The target is a type II toxin-antitoxin system RelE/ParE family toxin from Haliscomenobacteraceae.

Target sequence: MPTRHILITPAAQAGLTQARDYLNERRDGLGDEFINDFLDVVNPLLSFPDLYPPVRGKIRRGIVNRFRYIFTYIVQDDAIVIARVIHGRTNTEYY

Starting binder sequence: SKEELIELVKSNVKFALKQIAKKKKGKDFEEAKKAIKRFEKKVLKKVKKGEFTNDDFKELQKFIIKFILN

All structures and outcomes here are computed predictions, untested by experiment.

## Step 1: positions 23, 58 and 69

Would a binder with arginine in place of Lys23, glutamate in place of Lys58 and phenylalanine in place of Leu69 bind better or worse than the incumbent, the best design so far?

Prediction: Far worse, with no reliable placement on the target.

In the starting binder, Lys23 hydrogen-bonds to target Gln13, Lys58 forms a salt bridge with target Asp40, and Leu69 rests against target Gln13, Leu16 and Arg20. Glutamate could repel Asp40, though any of the replacements may be responsible.

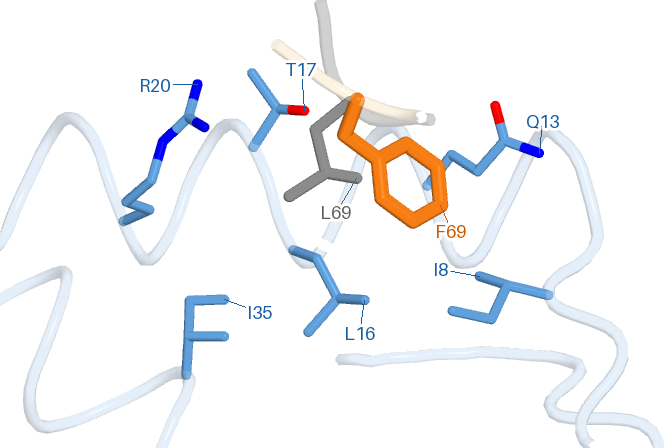
Phenylalanine in place of Leu69, overlaid on the incumbent's pose near target Gln13, Leu16 and Arg20, with the old side chain gray, the new orange and target residues blue. In every panel, a dashed line is a polar contact in that particular model; the text follows the consensus of the predictions, so the two can differ.

## Step 2: positions 57 and 68

Is the effect on affinity of tyrosine in place of Phe57 and glutamine in place of Ile68 positive, negative or null?

Prediction: Negative.

Binder Phe57 grazes target Asn43 and Leu46, while Ile68 packs against target Gln13. Both replacements add polarity, which may weaken packing, but the variant's placement is too uncertain to tell.

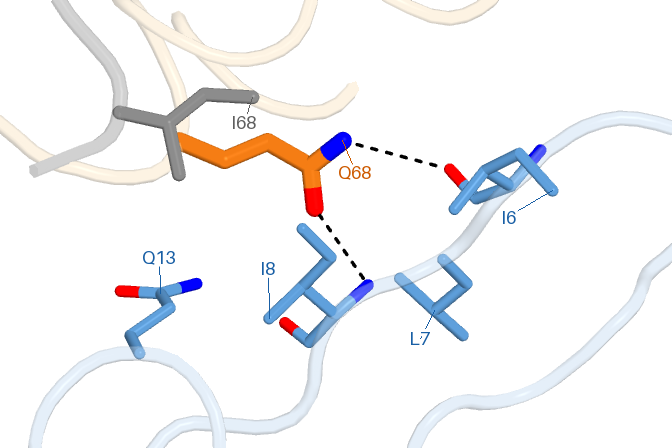
Glutamine in place of Ile68, with target Ile6, Leu7, Ile8 and Gln13.

## Step 3: position 12

What happens to binding with leucine in place of Asn12?

Prediction: Binding decreases sharply.

Binder Asn12, in the first helix, only brushes target Arg4 and His5, yet the variant finds no dependable fit. Such light contact does not explain the loss, though the site may need a polar side chain.

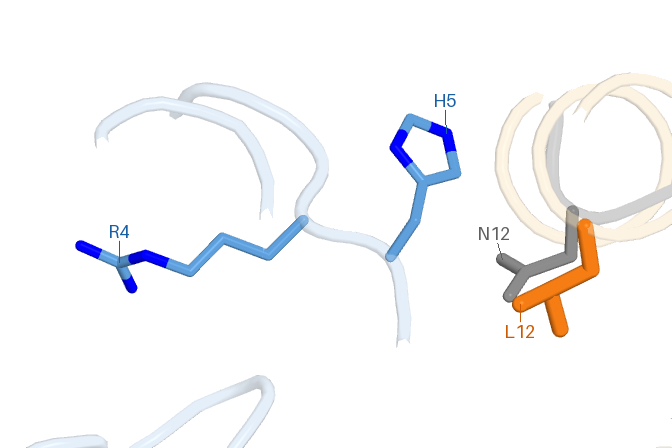
Leucine in place of Asn12, overlaid on the incumbent's pose beside target Arg4 and His5.

## Step 4: position 68

With leucine in place of Ile68, does the binder hold on any differently?

Prediction: Yes, it holds on far better, and becomes the incumbent.

Near the end of the binder's third helix, leucine keeps the contact with target Gln13 and also reaches Ile8. Branching farther from the backbone probably suits this hydrophobic spot. Binder Glu7 now meets target Thr3, and Asn12 gains a hydrogen bond to Arg4's backbone and contact with His5. Binder Ser11 loses its bond to His5, and Ile65 leaves Ile8.

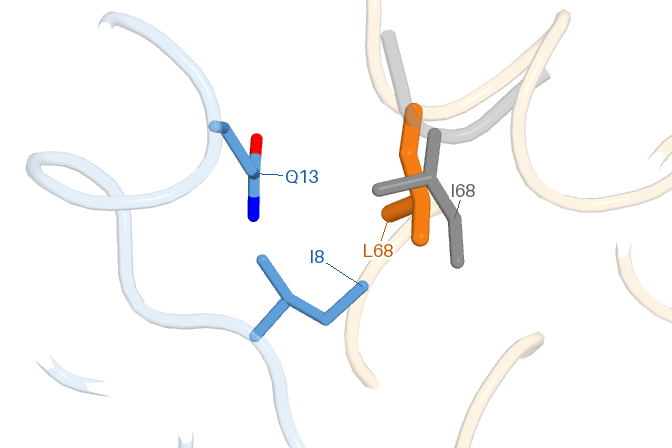
Leucine in place of Ile68, with target Ile8 and Gln13.

## Step 5: positions 12, 69 and 70

Does the binder attach better with aspartate in place of Asn12, isoleucine in place of Leu69 and phenylalanine in place of Asn70?

Prediction: No, it attaches far less well, and its position is unresolved.

The incumbent's Asn12 hydrogen-bonds to the target backbone at Arg4 and Ile6, and aspartate lacks its amide donor. Isoleucine may also disturb Leu69's packing, while Asn70 merely skims target Arg20. These effects cannot be separated.

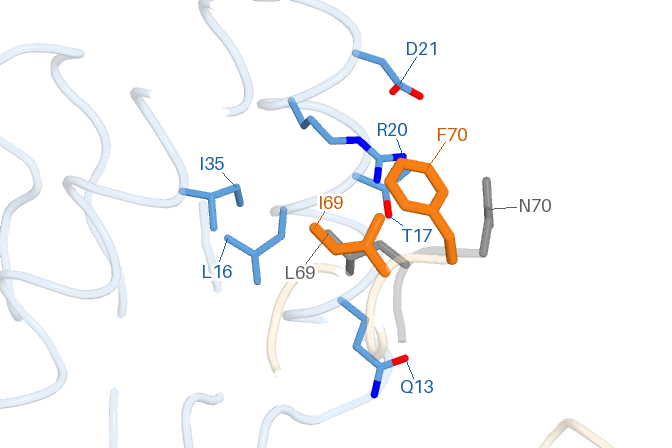
Isoleucine and phenylalanine in place of Leu69 and Asn70, overlaid on the incumbent's pose near target Gln13, Leu16 and Arg20.

## Step 6: positions 57 and 61

What do isoleucine in place of Phe57 and leucine in place of Gln61 do to affinity?

Prediction: They raise it, and both are carried forward.

Binder Leu61 gives up glutamine's hydrogen bond to target Asn43 but packs against Ile6 as well as Leu39. Binder Ile57 touches target Asn43 and Leu46 more lightly than phenylalanine does. Binder Ser11 regains His5 and Ile65 regains Ile8, while Leu69 leaves Arg20. Better hydrophobic matching at 61 is plausible, but neither replacement is tested alone.

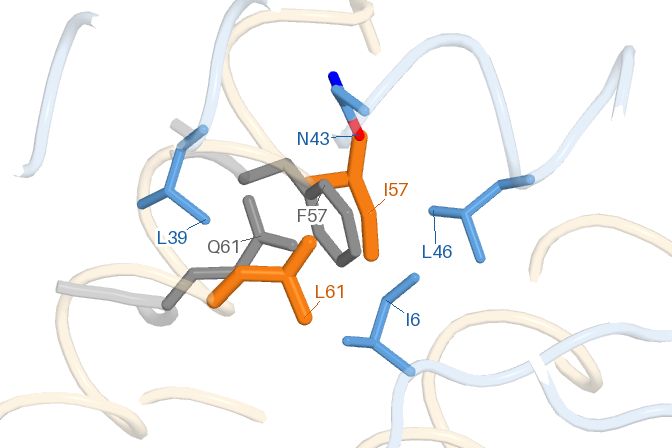
Isoleucine and leucine in place of Phe57 and Gln61, with target Ile6, Leu39, Asn43 and Leu46.

## Step 7: positions 8 and 15

Would the variant with valine in place of Leu8 and glutamine in place of Phe15 bind the target better or worse than the incumbent?

Prediction: Worse than the incumbent.

Binder Leu8 packs against target Thr3 and Leu46, which the shorter valine scarcely reaches. Binder Gln15 keeps phenylalanine's contact with target His5 but loses Leu7. Thinner packing along the first helix may be the cost.

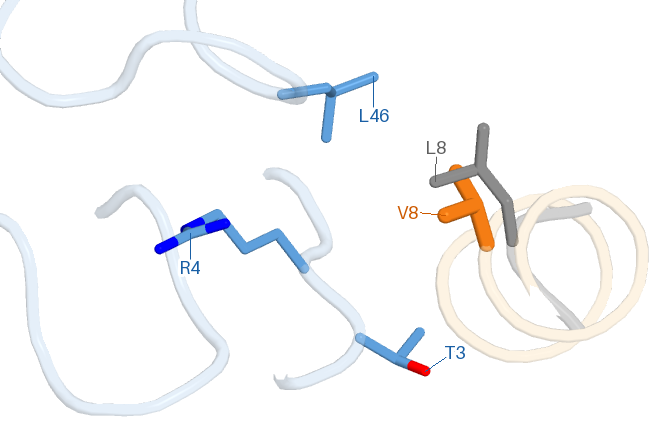
Valine in place of Leu8, with target Thr3, Arg4 and Leu46.

## Step 8: positions 8, 62 and 69

What is the effect on affinity of proline in place of Leu8, arginine in place of Lys62 and phenylalanine in place of Leu69?

Prediction: Strongly negative, with no trustworthy binding arrangement.

Proline could distort the first helix. Binder Lys62 forms a salt bridge with target Asp32 and a hydrogen bond with Asn36, a geometry arginine may not match. Phenylalanine may crowd target Gln13 and Leu16. No single cause is established.

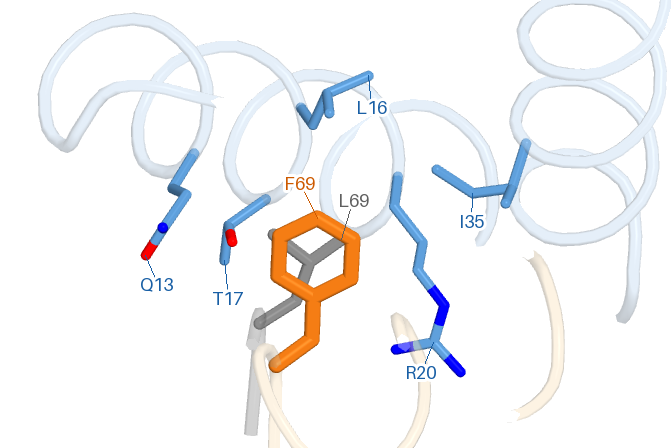
Phenylalanine in place of Leu69, with target Gln13, Leu16 and Arg20.

## Step 9: positions 11, 69 and 70

What happens to binding with leucine in place of Ser11, lysine in place of Leu69 and phenylalanine in place of Asn70?

Prediction: Binding falls steeply, and the binder's placement is uncertain.

Leucine cannot make binder Ser11's hydrogen bond to target His5, and lysine would bring charge toward hydrophobic target Leu16. Either could matter, as could the added bulk at 70.

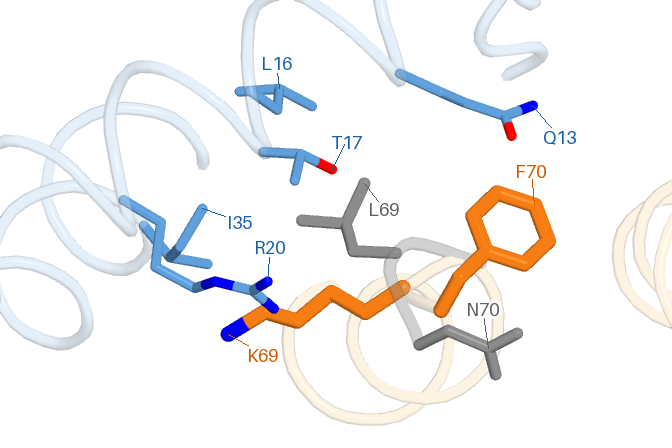
Lysine and phenylalanine in place of Leu69 and Asn70, overlaid on the incumbent's pose near target Gln13, Leu16 and Arg20.

## Step 10: position 69

Does histidine in place of Leu69 change the binder's hold?

Prediction: Yes, it loses much of its hold, with no clear docking position.

This time the loss belongs to position 69 alone. A flat, polar ring is probably a poor substitute for leucine against target Gln13 and Leu16.

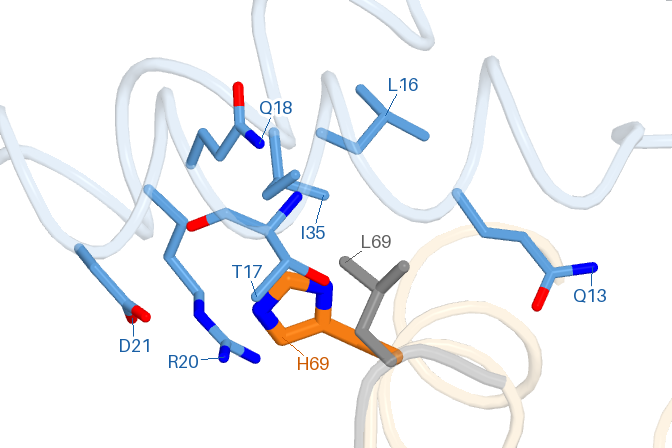
Histidine in place of Leu69, overlaid on the incumbent's pose near target Gln13, Leu16 and Arg20.

## Step 11: positions 12 and 65

Does the binder attach better with glutamine in place of Asn12 and phenylalanine in place of Ile65?

Prediction: No, it attaches less well.

Binder Gln12 keeps the backbone hydrogen bond to target Ile6 but loses that to Arg4. Binder Phe65 adds target Leu16, Ile35 and Phe38 to isoleucine's partners, Ile8 and Leu39. Broader contact does not rescue the pair: the ring may be too bulky, or the lost bond may matter more.

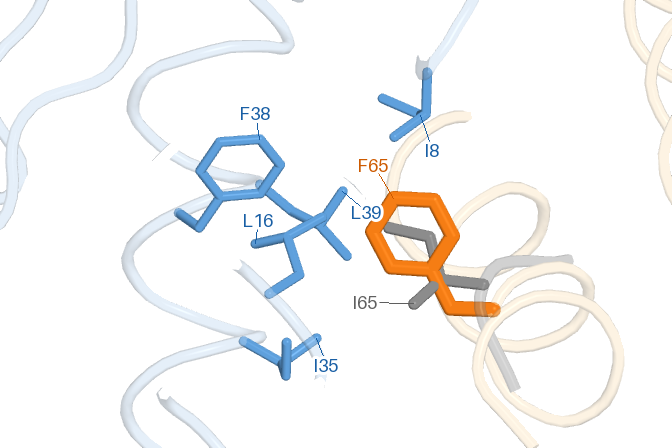
Phenylalanine in place of Ile65, with target Ile8, Leu16, Ile35, Phe38 and Leu39.

## Step 12: position 55

What does glutamate in place of Asp55 do to affinity?

Prediction: It leaves it about unchanged, so the incumbent stays.

Neither side chain at this third-helix position makes lasting contact with the target, and the charge is preserved.

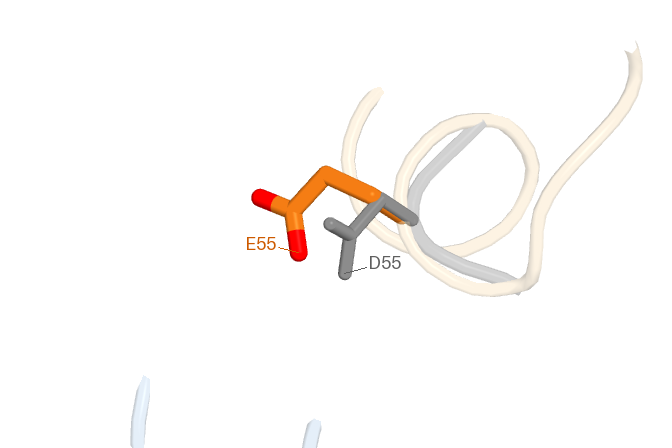
Glutamate in place of Asp55, with no target residue close enough to draw.

## Step 13: positions 15, 54 and 65

Would a binder with alanine in place of Phe15, serine in place of Asn54 and leucine in place of Ile65 bind the target better or worse than the incumbent?

Prediction: Better, and all three replacements are carried forward.

Binder Ala15 still touches target His5 but loses Leu7, so that contact seems dispensable. The backbone of binder Ser54 hydrogen-bonds to target Asn43, which Asn54 only grazes. Binder Leu65 keeps target Leu39, while binder Leu68 takes over contact with Ile8. The credit belongs to the combination.

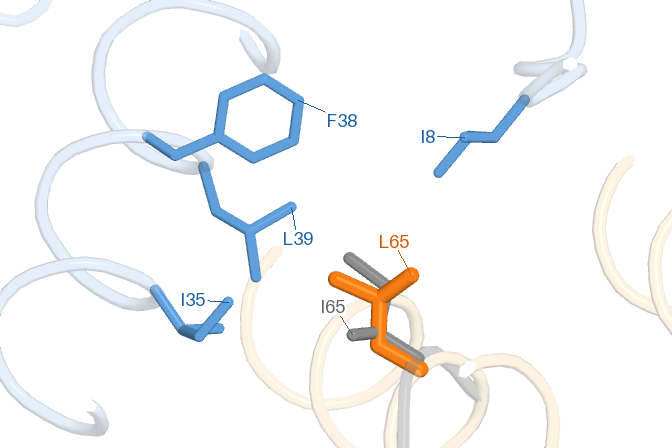
Leucine in place of Ile65, with target Ile8, Ile35, Phe38 and Leu39.

## Step 14: position 13

Is the effect on affinity of alanine in place of Val13 positive, negative or null?

Prediction: Negative.

Neither binder residue steadily touches the target. Even so, binder Lys62 loses its salt bridge to target Asp32, and contact with Ile8 passes from Leu68 to Leu65. Valine may support the binder's own fold.

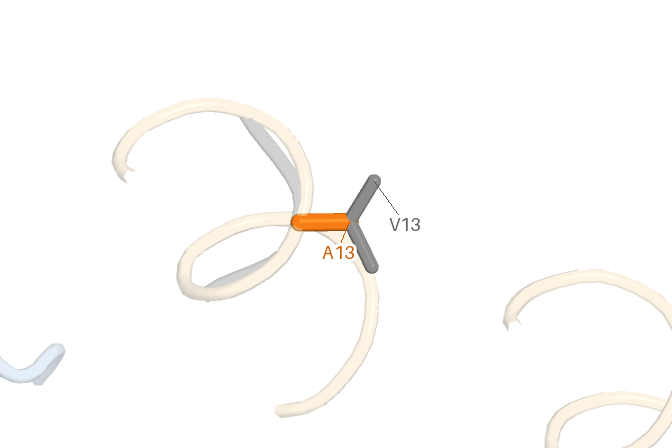
Alanine in place of Val13, with no target residue close enough to draw.

## Step 15: position 27

What happens to binding with alanine in place of Lys27?

Prediction: Binding stays about the same, and the replacement is not kept.

This second-helix position lies off the interface either way. Binder Leu61 gains contact with target Leu39, without evident benefit.

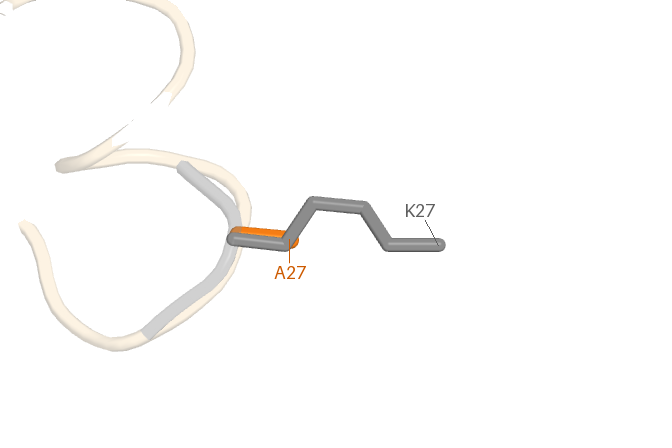
Alanine in place of Lys27, with no target residue close enough to draw.

## Step 16: position 69

With serine in place of Leu69, does the binder hold on any differently?

Prediction: Yes, its hold is far weaker, and no convincing complex emerges.

Small, polar serine probably leaves target Gln13 and Leu16 poorly covered. Every variant replacing binder Leu69 fares much worse, suggesting that both shape and hydrophobicity matter.

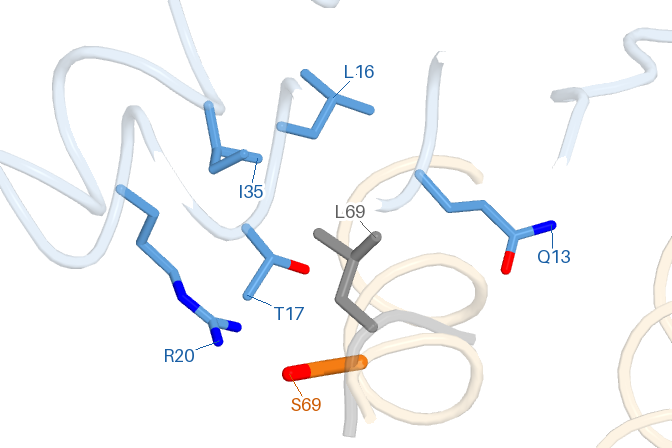
Serine in place of Leu69, overlaid on the incumbent's pose near target Gln13, Leu16 and Arg20.

## What the target wants

The best design comes from step 13, carrying Ala15, Ser54, Ile57, Leu61, Leu65 and Leu68. Its interface is confidently modelled, and it is predicted to bind far better than the start.

Final binder sequence: SKEELIELVKSNVKAALKQIAKKKKGKDFEEAKKAIKRFEKKVLKKVKKGEFTSDDIKELLKFILKFLLN

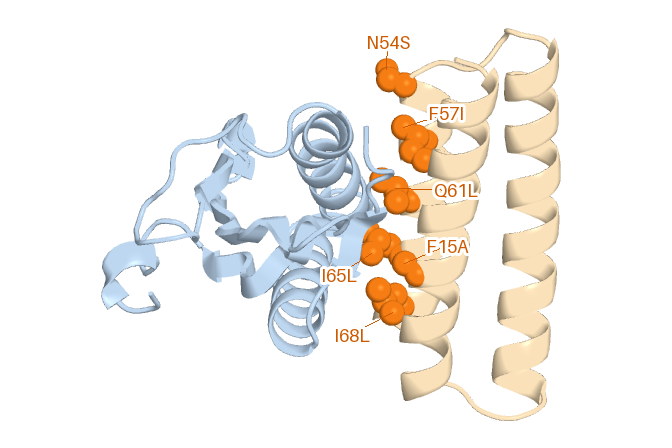
The final complex, with target pale blue, binder pale orange and side chains that differ from the start as orange spheres.

The predictions favor leucines at binder positions 61, 65, 68 and 69, covering target Ile6, Leu39, Ile8, Gln13 and Leu16. The evidence is most direct for 68 and 69. Beside them, binder Lys58 and Lys62 supply positive charge for target Asp40 and Asp32.

In the binder's first helix, the predictions favor Leu8 against target Leu46, along with polar side chains that hydrogen-bond: Ser11 to target His5, Asn12 to the Arg4 and Ile6 backbone, Gln19 to the Ile8 backbone, and Lys23 to Gln13. Position 15 can be small.

They argue against replacing binder Leu69, making position 12 hydrophobic, or trimming Val13, even though it sits off the interface.